# Binder contacts at a methionine-rich site on a DUF2059 protein

A methionine within reach of two binder helices marks this site on a DUF2059 domain-containing protein from Vibrionaceae. All structures and binding outcomes here are computer predictions from a model's assessment of the interface, not measurements.

Target sequence: MKCLNQTITLLIVLFSVNSWAGSHEDAAHELMDAMELNQLMSETIDSMLTMQLQSNPQLQPFESTMREFFATYMSGESLRDSFVELYMSAYTERELREITAFLKTPTGKKSIRLTPMLTAQGAAIGQQRVMENAHILEQMIREESERIKQLQGK

Starting minibinder, 64 residues: MSPEELEREIERARRANDLQAASRLMFEAIRQLINAVEEGDRERERKARRLIAMAAGGVIKALL

That methionine, target Met48, initially meets binder Ser23, Met26 and Phe27 from helix 2 and Val59 from helix 3. The surrounding target surface is largely nonpolar, interrupted by residues such as Thr44, Gln52 and Gln58. Every mutation is in the binder, and each mutant is made from and compared with the baseline, the best design so far.

## The periphery and the Met48 patch

Arg44→Lys leaves predicted binding about the same. Neither side chain at this helix 3 position keeps a lasting contact with the target, and the exchange preserves the positive charge.

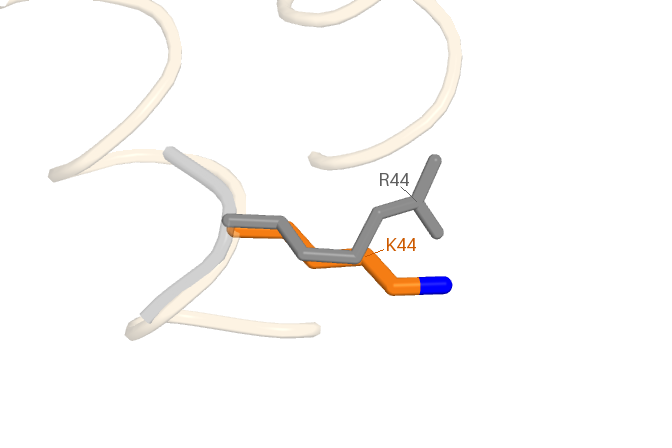
Arg44→Lys, with the old side chain gray and the new one orange; target residues, blue in close-ups, are too distant to appear here. These views use one predicted model apiece and draw its polar contacts as dashes; the description keeps to bonds found in a majority of the models.

Arg24→Glu has a neutral predicted effect. Both residues only graze target Gln52 from helix 2, which may explain why reversing the charge matters so little.

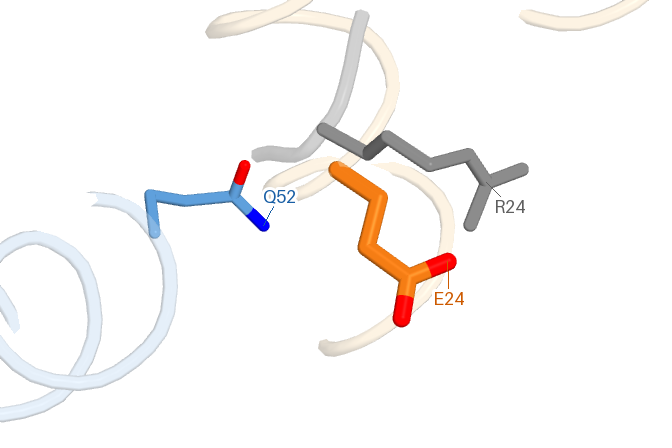
Arg24→Glu beside target Gln52.

Ser23→Phe/Phe27→His/Val59→Phe is predicted to bind far more weakly. All three original residues lie against target Met48, and binder Phe27 also reaches target Leu49, Gln52, Leu59, Met66 and Phe70. The mutant cannot be placed reliably. Crowding by the new phenyl rings and the polarity of histidine are both plausible causes, but their effects cannot be separated.

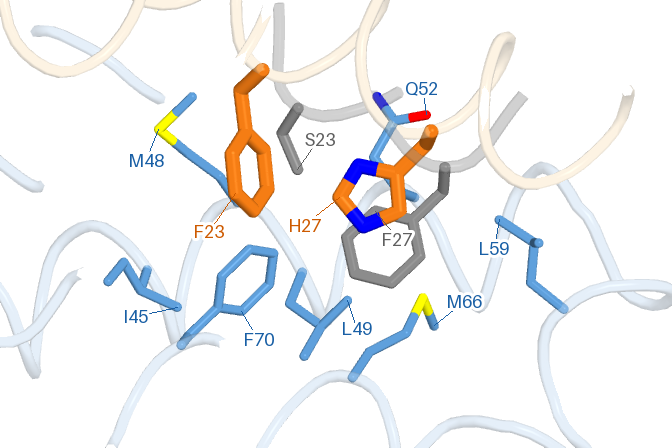
Phe27→His and Ser23→Phe among target residues including Met48, Leu49, Met66 and Phe70.

With Arg24→Leu, the design is about as likely to bind as the baseline, by the model. Leucine, like arginine, merely brushes target Gln52, so a nonpolar side chain apparently finds little to bury here.

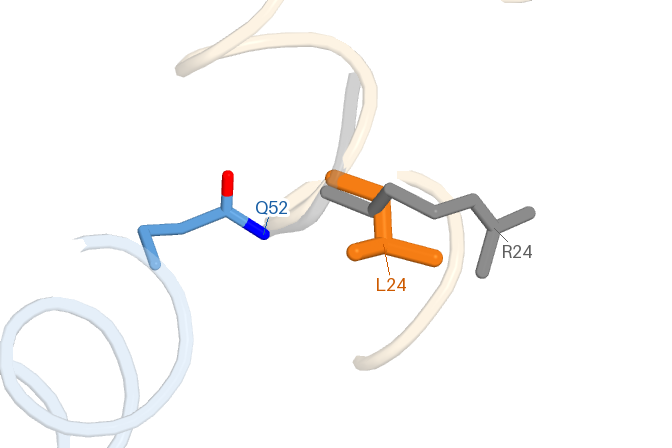
Arg24→Leu beside target Gln52.

## The surfaces around Met74, Phe62 and Thr44

The predicted effect of Ala56→Trp is negative. Alanine on helix 3 rests against target Met74, while tryptophan also reaches target Met41 and Met48. Binder Ile60 gains target Met41, but binder Val59 loses target Met74. The large ring may disturb the fit of the helix even as it extends its own reach.

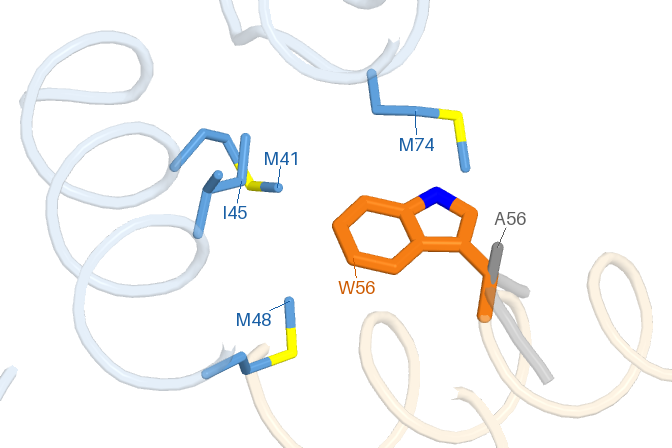
Ala56→Trp with target Met41, Ile45, Met48 and Met74.

Ile34→Phe makes the design far less likely to bind, by the model. Isoleucine on helix 2 sits against Phe62 in a target loop, whereas the mutant has no dependable bound arrangement. Both side chains are hydrophobic, so size or shape is the likelier problem.

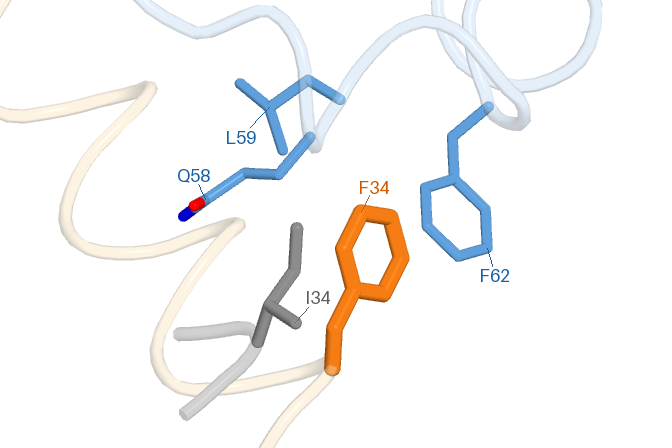
Ile34→Phe with target Gln58, Leu59 and Phe62.

Leu63→Gln makes little difference to predicted binding. Leucine, near the end of helix 3, contacts target Leu40, Met41 and Thr44. Glutamine gives up Leu40 but adds a hydrogen bond to Thr44, and the loss and gain may roughly cancel.

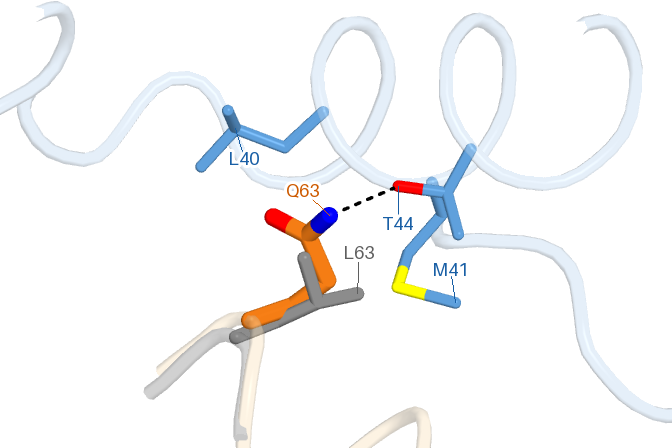
Leu63→Gln with target Leu40, Met41 and Thr44.

## Helix 2 against Met48 and Met66

Phe27→Tyr is predicted to bind far more weakly. Phenylalanine nestles among target Met48, Leu49, Leu59, Met66 and Phe70, and with tyrosine the model finds no convincing placement. The only addition is a hydroxyl, suggesting that this pocket lacks the room or a hydrogen-bonding partner for it.

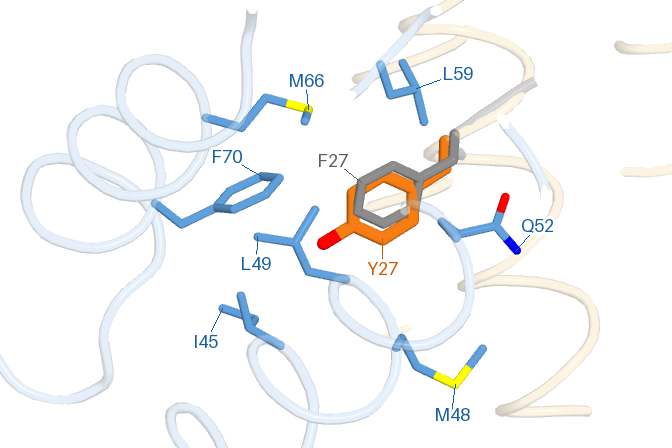
Phe27→Tyr among target residues including Met48, Leu49, Met66 and Phe70.

For Phe27→His/Ile30→Val/Asn35→Ser, the predicted effect is strongly negative. In the baseline, binder Phe27 fills its pocket, Ile30 touches target Met66, and Asn35 hydrogen-bonds to target Gln58. The mutant's contacts are too uncertain to describe. A polar ring at position 27 is again a suspect, although the two shortened side chains could contribute.

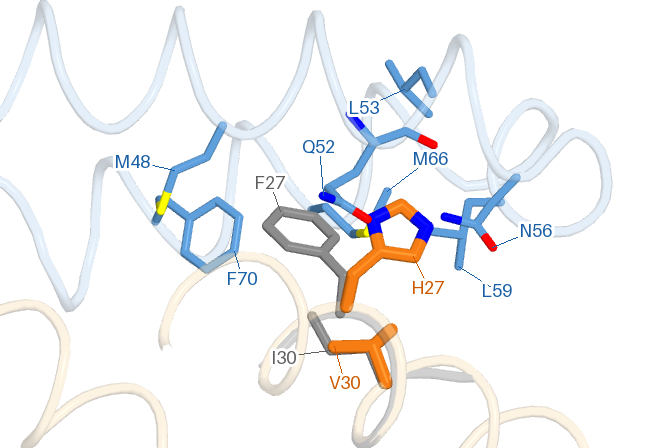
Phe27→His and Ile30→Val, laid onto the earlier design's pose, near target Met48, Leu59, Met66 and Phe70.

Ser23→Glu is predicted to bind about as tightly as the baseline. Glutamate keeps serine's contact with target Met48, while binder Val59 loses its own contact with that methionine at no evident cost.

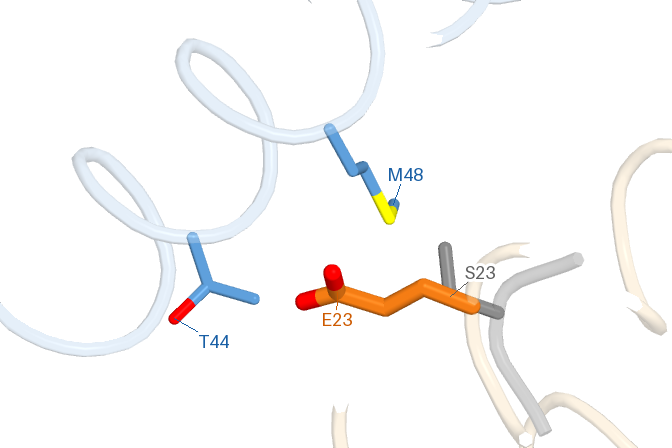
Ser23→Glu with target Thr44 and Met48.

## The face of helix 3

By the model, Ala56→Tyr is far less likely to bind. The baseline holds alanine against target Met74, but the mutant yields no trustworthy complex. Together with tryptophan, this suggests little room for an aromatic ring, although size alone cannot explain why tyrosine fares worse.

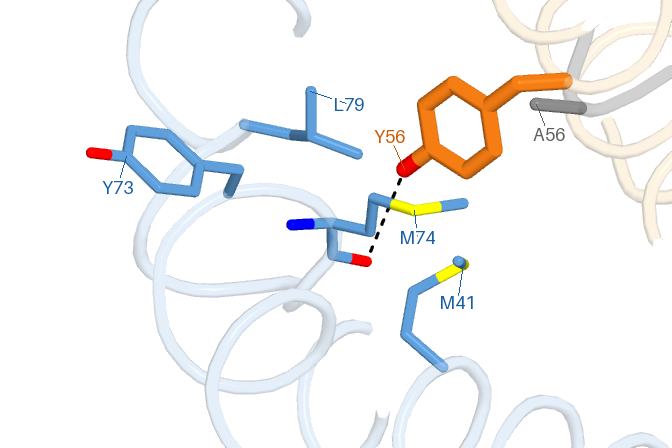
Ala56→Tyr with target Met41, Tyr73, Met74 and Leu79.

Leu63→Asp has a negative predicted effect. Aspartate abandons target Leu40, Met41 and Thr44 and only skims target Tyr87. Binder Ala56, Val59 and Leu64 lose target Met74, Met48 and Phe83, respectively, while binder Ile60, Ala62 and Leu64 pick up target Leu79, Tyr87 and Met35. The helix seems to shift, perhaps because burying a charge is costly.

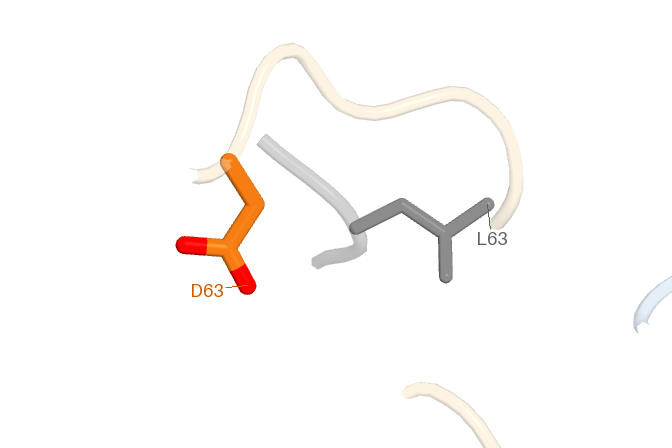
Leu63→Asp, with the old binder laid onto the new pose and no target residue near enough to draw.

## Helix 2 from Met48 to Gln58

Ser23→Met is predicted to bind more weakly. Methionine touches target Met48 as serine does, and binder Val59 loses that residue. The neutral glutamate mutant shows the same pattern, so these contacts do not explain the decline.

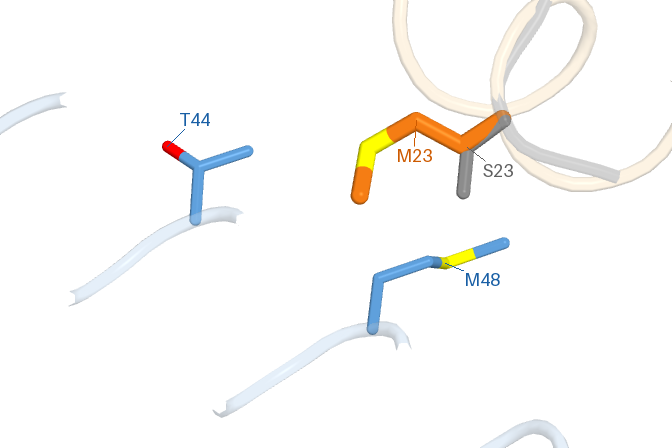
Ser23→Met with target Thr44 and Met48.

Ser23→Ala/Arg31→Gly/Glu38→Lys is less likely to bind, by the model. Alanine retains target Met48, and position 38 has no stable target contact before or after. Binder Arg31 hydrogen-bonds to target Gln58 and leans on target Leu59, whereas glycine scarcely reaches either. The bond from binder Asn35 to Gln58 also disappears. Glycine, which tends to destabilize helices, is a plausible cause but is not tested alone.

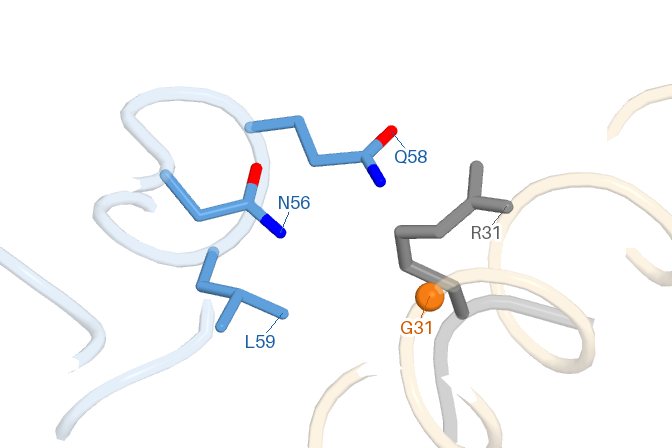
Arg31→Gly with target Asn56, Gln58 and Leu59.

Arg31→Lys is predicted to bind more tightly and becomes the baseline. Lysine trades arginine's hydrogen bond to target Gln58 for one to Asn56 in a target loop, and lies along target Asn56, Gln58 and Leu59. Its compact charged tip may suit this polar edge better, while its hydrocarbon stem can still cover the leucine.

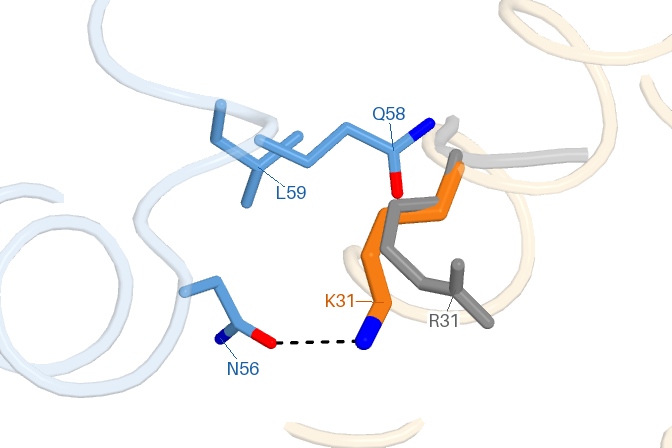
Arg31→Lys with target Asn56, Gln58 and Leu59.

## The Thr44 patch and the outer positions

The predicted effect of Leu63→Thr is positive, and it joins Lys31 in the baseline. Threonine keeps target Leu40, Met41 and Thr44 and adds a hydrogen bond to Thr44. Elsewhere, binder Asn17, Met26 and Leu64 gain target Thr119, Met74 and Leu37, respectively, while binder Val59 and Ile60 lose target Met48 and Phe83. With a methyl and a hydroxyl, threonine appears to combine leucine's packing with glutamine's bonding, without aspartate's charge.

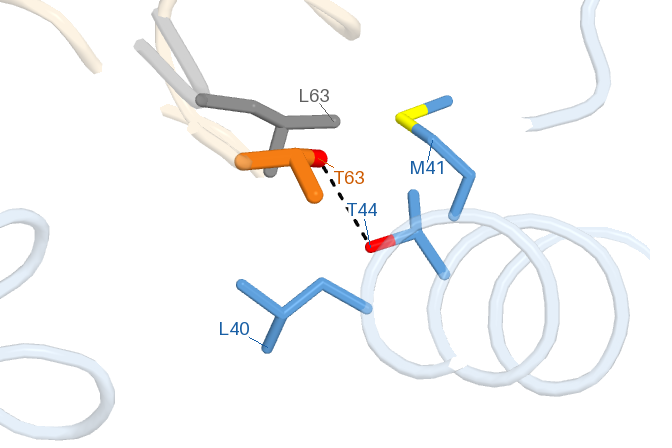
Leu63→Thr with target Leu40, Met41 and Thr44.

Gln20→Glu/Ala22→Val/Met54→Glu is more likely to bind, by the model, and all three mutations are kept. Position 20 only grazes target Met51 in either form, and positions 22 and 54 make no persistent target contact. The contacts leave the gain unexplained, and no single mutation can take the credit.

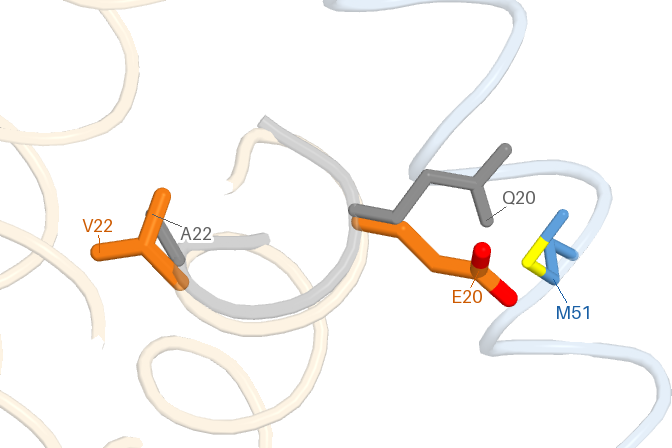
Gln20→Glu and Ala22→Val with target Met51.

## The interface as a whole

The best design carries Gln20→Glu/Ala22→Val/Arg31→Lys/Met54→Glu/Leu63→Thr. It is predicted to bind far more tightly than the starting design, through a confidently modelled interface.

Final sequence: MSPEELEREIERARRANDLEAVSRLMFEAIKQLINAVEEGDRERERKARRLIAEAAGGVIKATL

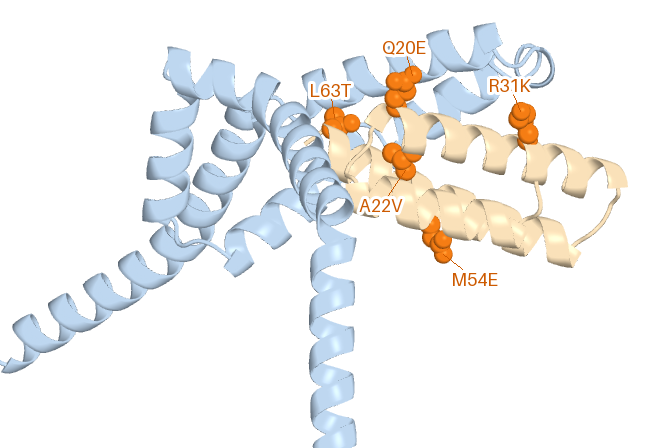
The final complex, with the target pale blue, the binder pale orange and side chains that differ from the start as orange spheres.

The predictions favor a nonpolar core built on binder Phe27, supported by Met26 against target Met48, Phe70 and Met74, Ile30 against target Met66, and Ile34 against target Phe62. Along helix 3, a small Ala56 joins Val59 and Ile60 on target Met74, and binder Leu64 covers target Leu37, Leu40, Met41 and Phe83. At the edges, the favored side chains both pack and hydrogen-bond: binder Lys31 at target Asn56 and binder Thr63 at target Thr44. Binder Asn35 retains its bond to target Gln58.

The predictions argue against a polar ring at binder position 27, phenylalanine at 34, large aromatics at 56, methionine at 23, aspartate at 63 and, less certainly, glycine at 31. Binder positions 24 and 44 tolerate the substitutions tried, and Glu20, Val22 and Glu54 are favored as a set whose individual roles remain unknown.